# Fitting a minibinder to an LprI family protein

A glutamate projects from one helix of the target and hydrogen-bonds to the backbone of the binder's N-terminal tail. The target is a lysozyme inhibitor LprI family protein from Methylophaga, and the binder is a 76-residue miniprotein. Every structure and binding change here is computed, and none has been confirmed by measurement.

Target: MRKTVLVMMGMGLISSIAHAESETHPCQSASDEKSMYDCLQQELKQAETKLSDVYDRLETRYKEDASELMDNPSQADYLAKAQDAWHQYRQTSCDFETYESRTGTGFGSIYTACLLEKTQQRTNYLQWFVDNP

Starting binder: MNLERTPAMDALIPFLLRIAREQAAARGDPDARRRALDRLDRLEAVLLDPQADDDSRRRAWRGLLRVLAGRDDDDQ

This is the structural model for those sequences.
Amino acid sequence: MRKTVLVMMGMGLISSIAHAESETHPCQSASDEKSMYDCLQQELKQAETKLSDVYDRLETRYKEDASELMDNPSQADYLAKAQDAWHQYRQTSCDFETYESRTGTGFGSIYTACLLEKTQQRTNYLQWFVDNP
Amino acid sequence: MNLERTPAMDALIPFLLRIAREQAAARGDPDARRRALDRLDRLEAVLLDPQADDDSRRRAWRGLLRVLAGRDDDDQ
Repeated sequence: MRKTVLVMMGMGLISSIAHAESETHPCQSASDEKSMYDCLQQELKQAETKLSDVYDRLETRYKEDASELMDNPSQADYLAKAQDAWHQYRQTSCDFETYESRTGTGFGSIYTACLLEKTQQRTNYLQWFVDNP
Repeated sequence: MNLERTPAMDALIPFLLRIAREQAAARGDPDARRRALDRLDRLEAVLLDPQADDDSRRRAWRGLLRVLAGRDDDDQ
């Protein structure tokens, strides 16, 4: 039985406390459409930063390998091409999947949630390669 | 798309259901209002059920998007 009394939440300037809660239940405090959209946009930006970090780690590794192996094209070259195709996929797939909601209330949040899911999926996909050199 | 599985969807789905209920409740015709709220009850039952299969959740999600877009008058 875990009795965790969260008495000490110095809320001042620390928007990142929402980050700890976001890992479990993000955006639950959003009560109107603007606040929901803003929260999902923040989650998306965080997910895009994580993706960029993971991609950069792989790109660096594969560029170092290419320098040693003198490969052309290299695995880094194929990674870059795959990432470009994925960027197009994210946009066009979300345009397709959210088409019926595009004129309705909440569309901005619905579209942002689509981008967020696909960005997290891509990050998880690339993270496996980071973890398994 | 697997929107129902992301942690953000745990907040978004109830939020959108509330908006859709406010829209339905604002309808002037009592029969249309009742039918709209009944539909939302059925969609909510699936969307919030942890035991619902993925296909049922996706159909319910699409139904909710259509309600929010005002495209639900043919979805009896």

That glutamate is target E117. Binder helix 1 lies across target C27, M36, L40 and I110, while helix 3 meets target E100, T105 and I110. Each round mutates the best design so far, called the reference. Residues belong to the binder unless marked as the target's.

## The helical face and the tail

Q: Round 1 makes R62A + L68F in helix 3. R62 grazes target E100, and L68 shares a backbone hydrogen bond with target T105. Which way is binding predicted to move?

A: Sharply downward. No reliable bound arrangement emerges, so contacts cannot explain the loss, and neither mutation can be singled out.

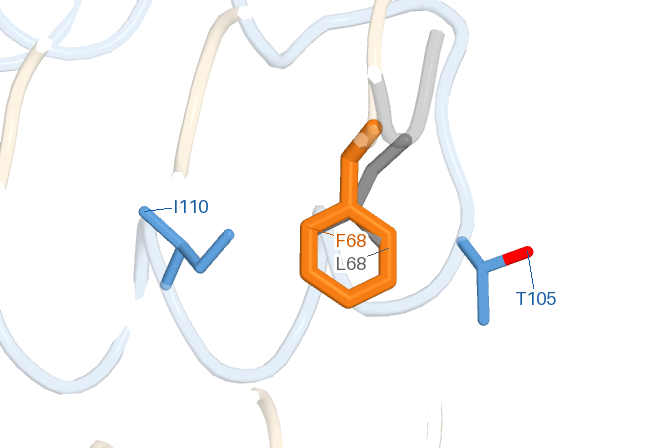
L68F beside target T105 and I110, with the old side chain gray, the new one orange and target residues blue. The close-ups each come from a single predicted structure, whose polar contacts are dashed; the discussion ignores those that don't recur across predictions.

Q: L16, in helix 1, rests against target I110. Is L16A, in round 2, a predicted upgrade?

A: No, a severe downgrade, with no dependable placement on the target. Alanine is probably too short to cover the nonpolar isoleucine.

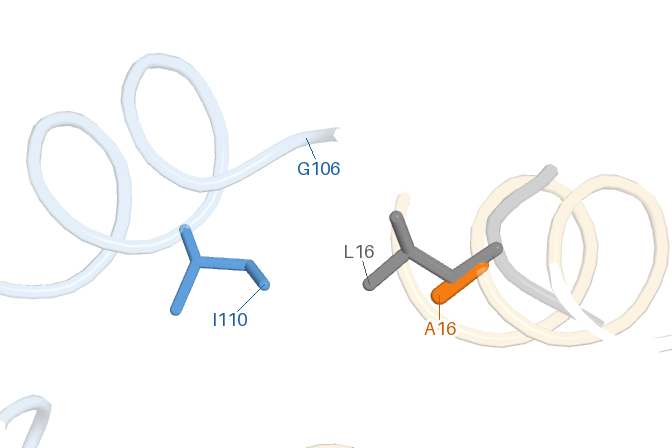
L16A with target G106 and I110.

Q: Round 3 tries L3V + L12R. L3, in the tail, brushes target E117, and L12, in helix 1, contacts target M36, L40 and S109. Is this variant an improvement?

A: No, it is a long step backward in the prediction, and the complex is uncertain. Burying a charge among nonpolar residues is a plausible cause, though L3V may contribute.

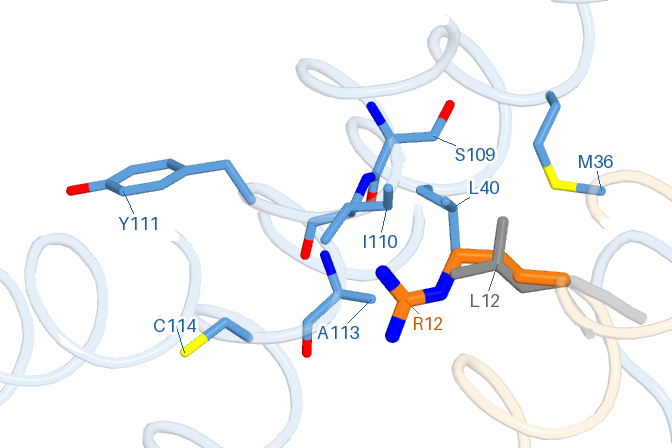
L12R, overlaid on the earlier pose, near target M36, L40, S109 and I110.

## Along helix 1

Q: A8 lightly touches target P26, L40 and L116. What should A8V do to target engagement in round 4?

A: Engagement is predicted to strengthen, and this becomes the reference. V8 packs against target E43 and L116, probably filling space that alanine leaves open. The tail gains contacts with target A113, E117 and Q121, although L68 loses its hydrogen bond.

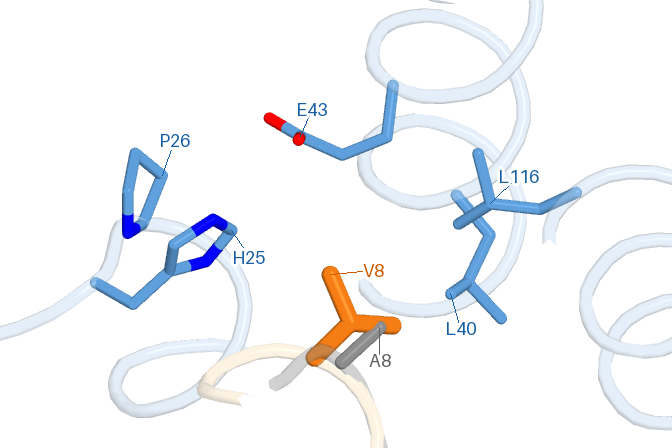
A8V among target H25, P26, L40, E43 and L116.

Q: Round 5 changes that valine, which lies against target E43 and L116. Any binding benefit from V8T?

A: None, it is a predicted liability. T8 hydrogen-bonds to target H25 and E117, and T6 also bonds to that glutamate, while N2 and L3 lose their backbone bonds to it. The hydroxyls may compete with the tail's backbone for one partner.

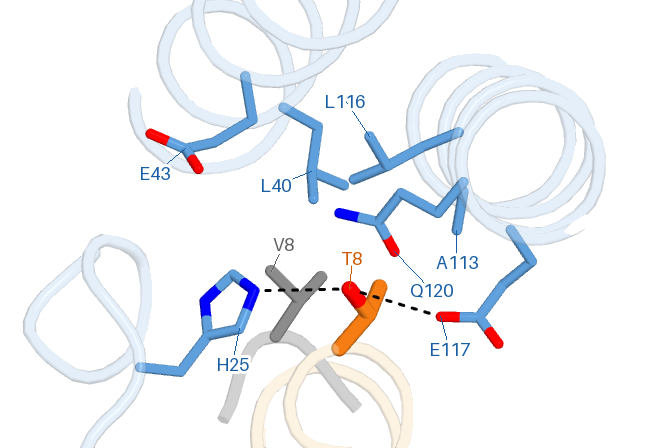
V8T near target H25, A113, L116 and E117.

Q: A11 sits against target C27 and Q28. Is A11W, in round 6, a gain-of-affinity mutation?

A: No, predicted affinity falls steeply, and the binder finds no convincing position. The bulky indole probably cannot fit where a methyl group does.

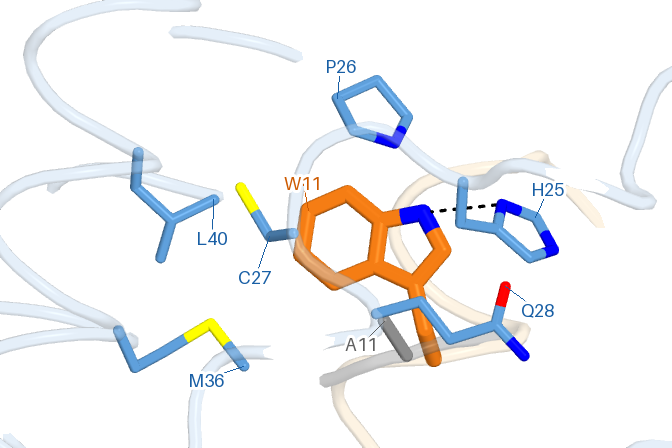
A11W facing target C27, Q28 and M36.

Q: P14 has no lasting contact with the target. In which direction does P14E push binding in round 7?

A: Upward, by prediction, so P14E joins the reference. E14 makes no lasting contact either. L68 regains its bond to target T105, while M1, E4 and V8 give up some contact. These changes do not readily explain the gain, but replacing proline, which lacks a backbone NH, may steady helix 1.

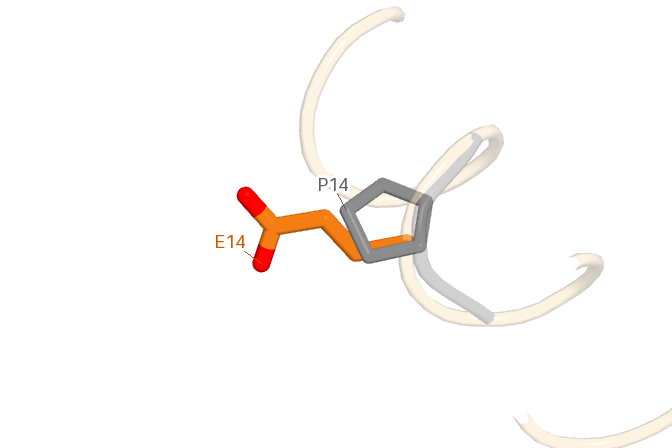
P14E, with no target residue close enough to draw.

Q: L12 now leans on target M36 and L40. Is L12F, in round 8, an upgrade over the reference?

A: No, a computed downgrade. F12 keeps those partners and reaches target S109, I110 and A113, but L16 loses target I110 and I19 loses target T105. The ring seems to gain its contacts at its neighbors' expense.

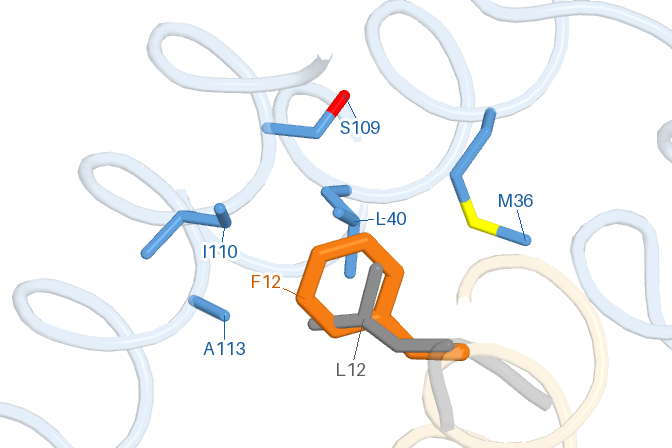
L12F among target M36, L40, S109, I110 and A113.

## The binder's ends and the target's glutamates

Q: R71, in the loop after helix 3, only skims target E100. Is R71W, in round 9, an improvement?

A: No, it is predicted to be on par, and the reference stands. W71 does pack against target E100, but a ring laid on a charged side chain probably earns little.

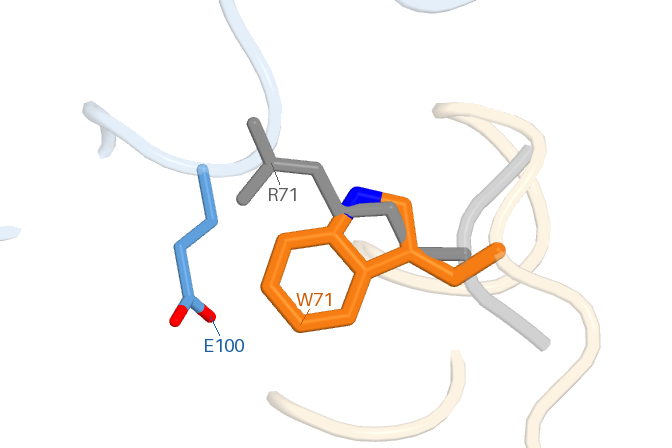
R71W beside target E100.

Q: The backbone of L3 hydrogen-bonds to target E117. What do you expect from L3T in round 10?

A: Weaker predicted engagement. T3 has no stable contact, E4 loses its backbone bond to target E117, and M1 leaves target A113 and C114. Although the bond comes from the backbone, the leucine side chain may help position the tail.

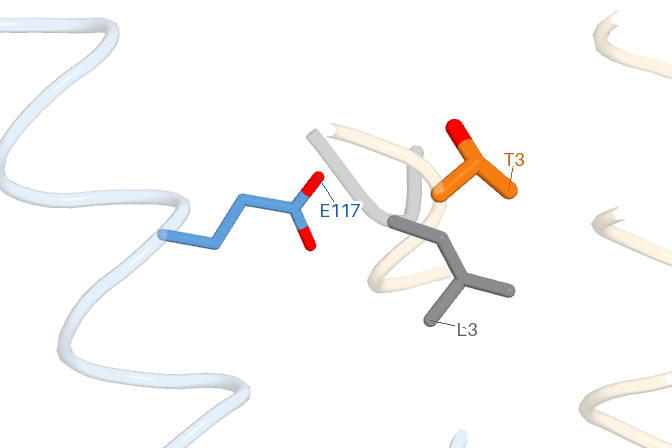
L3T beside target E117.

Q: Round 11 returns to R71 and its faint contact with target E100. Any benefit from R71Q?

A: No predicted benefit and no harm, so it is not kept. Q71 touches the glutamate just as faintly, suggesting that positive charge matters little here.

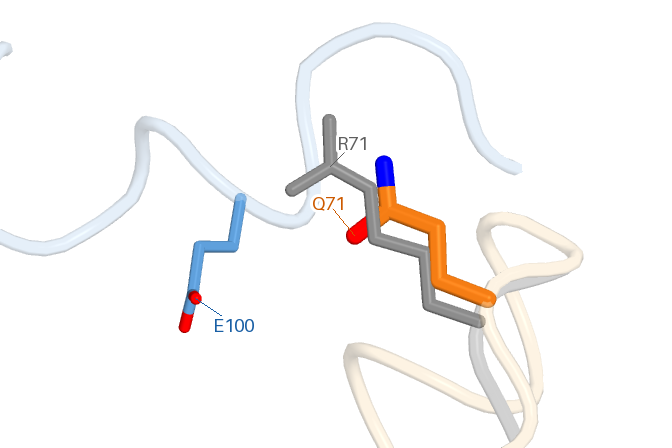
R71Q beside target E100.

Q: Round 12 pairs N2Q + R71F. N2 bonds through its backbone to target E117, and R71 grazes target E100. Does the pair raise affinity?

A: Yes, predicted affinity improves, and both mutations enter the reference. Q2 and F71 make the same contacts as their predecessors. Elsewhere, R62 forms a salt bridge with target E100, while I19 eases off target T105. The bridge may explain the gain, but neither mutation can be credited alone.

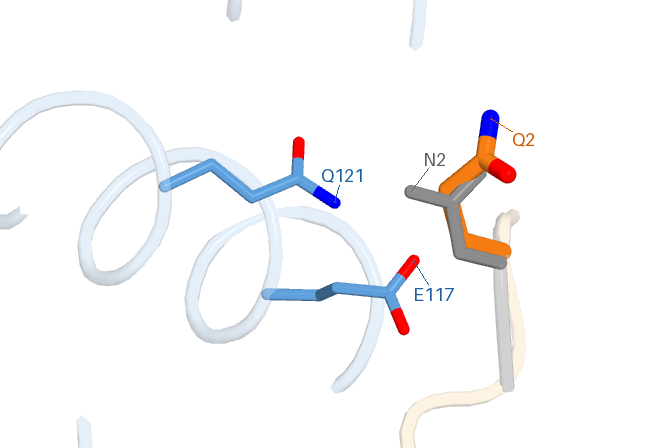
N2Q with target E117 and Q121.

Q: Round 13 makes M1N + L3R. M1 rests on target A113 and C114, with a backbone bond to target E97, and L3's backbone bonds to target E117. Which way does binding go?

A: Downward, in the prediction. Neither new residue holds a contact, and Q2 and E4 lose their backbone bonds to target E117. The tail probably needs nonpolar character at one or both positions to stay seated.

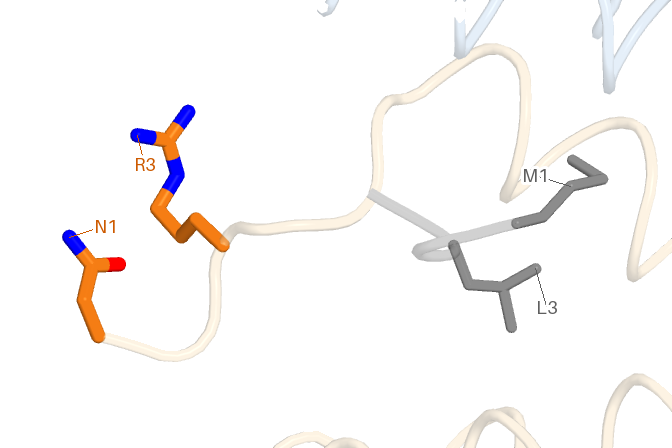
M1N + L3R, with the old binder overlaid on the new pose and no target residue close enough to draw.

## Around the target's glycine-containing loop and beyond

Q: A69, in helix 3, just reaches target E100 and G104. Is A69Y, in round 14, an upgrade?

A: No, a large predicted downgrade. Y69 presses on target S101, G104, G106 and I110, but Q23 loses its hydrogen bond to target T105 and R62 loses its salt bridge. The ring may wedge these polar partners apart.

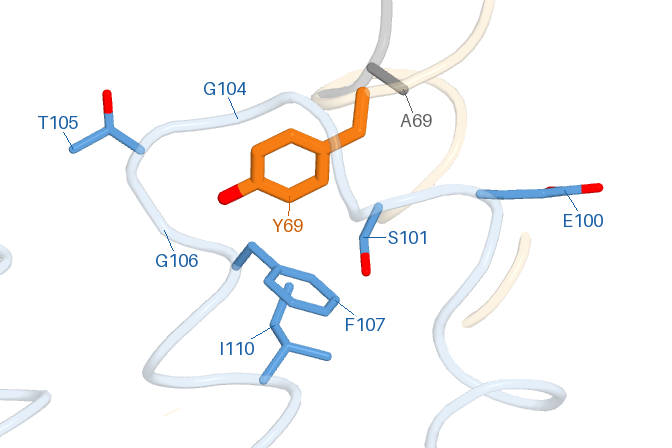
A69Y near target E100, S101, G104, G106 and I110, with the old binder overlaid on the new pose.

Q: Round 15 tries Q2T + I19M. Q2's backbone bonds to target E117, and I19, in helix 1, brushes target T105. Does this improve on the reference?

A: No, predicted binding is level, and the pair is set aside. T2 keeps the backbone bond and adds hydrogen bonds to target E117 and Q121, while M19 packs against target T105. The added bonds may merely replace bonds to water.

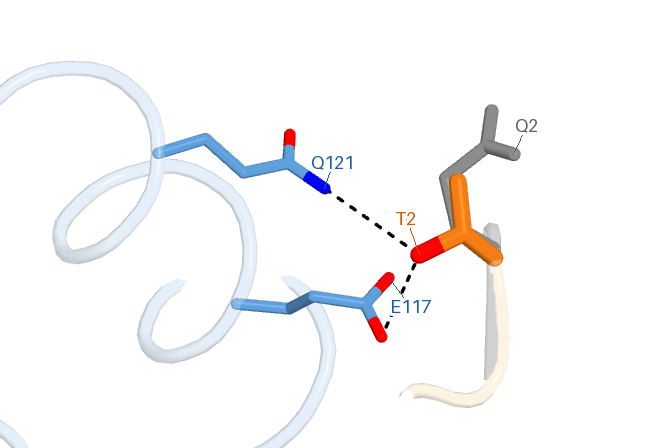
Q2T with target E117 and Q121.

Q: L65, in helix 3, lies against target I110. What follows from L65F in round 16?

A: Engagement is expected to weaken. F65 keeps that contact and adds target E100 and S101, and I19 returns to target T105. The contacts do not explain the decline, though the ring may crowd the site.

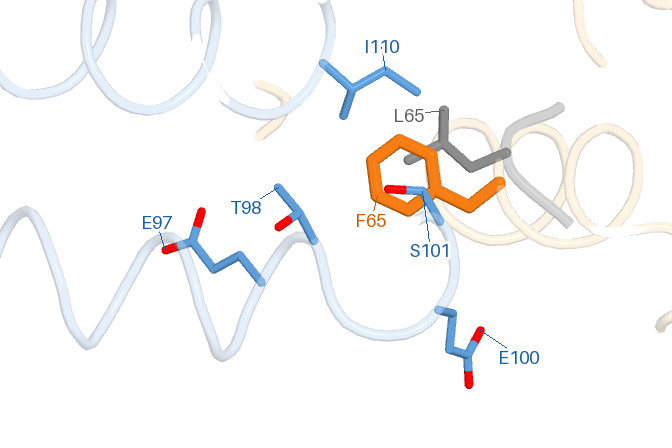
L65F near target E100, S101 and I110.

Q: Round 17 combines A11P + L65R. A11 contacts target C27 and Q28, and L65 contacts target I110. Any binding benefit?

A: None, the pair is a predicted liability. P11 adds target H25, and R65 keeps its contact while bonding to the backbone of target E97. The binder shifts, and M1 loses target E97, A113 and C114. Proline may distort helix 1, or arginine may displace M1, but the effects cannot be separated.

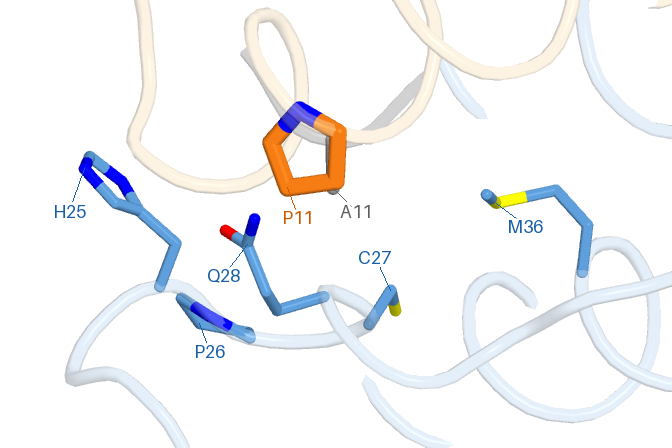
A11P near target H25, C27 and Q28.

## What this target wants

The best design comes from round 12 and carries N2Q + A8V + P14E + R71F. It is predicted to bind far better than the start.

Final binder: MQLERTPVMDALIEFLLRIAREQAAARGDPDARRRALDRLDRLEAVLLDPQADDDSRRRAWRGLLRVLAGFDDDDQ

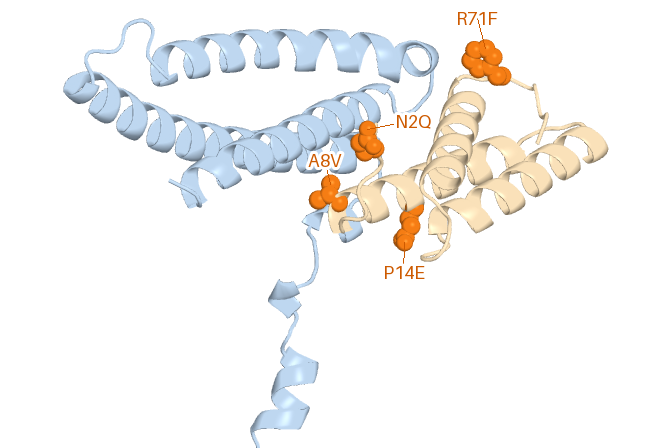
The final complex, with the target pale blue, the binder pale orange and the mutated side chains as orange spheres.

The predictions favor a closely fitted, largely nonpolar face: valine at position 8, leucine at 12 against target M36 and L40, and leucines at 16 and 65 against target I110. They favor small alanines at 11 and 69, and glutamate over proline at 14. F15 also packs against target M36, though no round tests it.

Around this face, the favored design keeps nonpolar M1 and L3, with the backbone of residues 2 to 4 bonded to target E117. R62 and R66 pair with target E100, Q23 and the L68 backbone bond to target T105, and R18 bonds to the backbone of target A30 and S31. Positions 2 and 71 appear tolerant.

The predictions argue against aromatic rings at 11, 12, 65 and 69, against shrinking L16, and against threonine at 3 or 8. Extra contacts are a poor guide by themselves, so check what each new side chain displaces.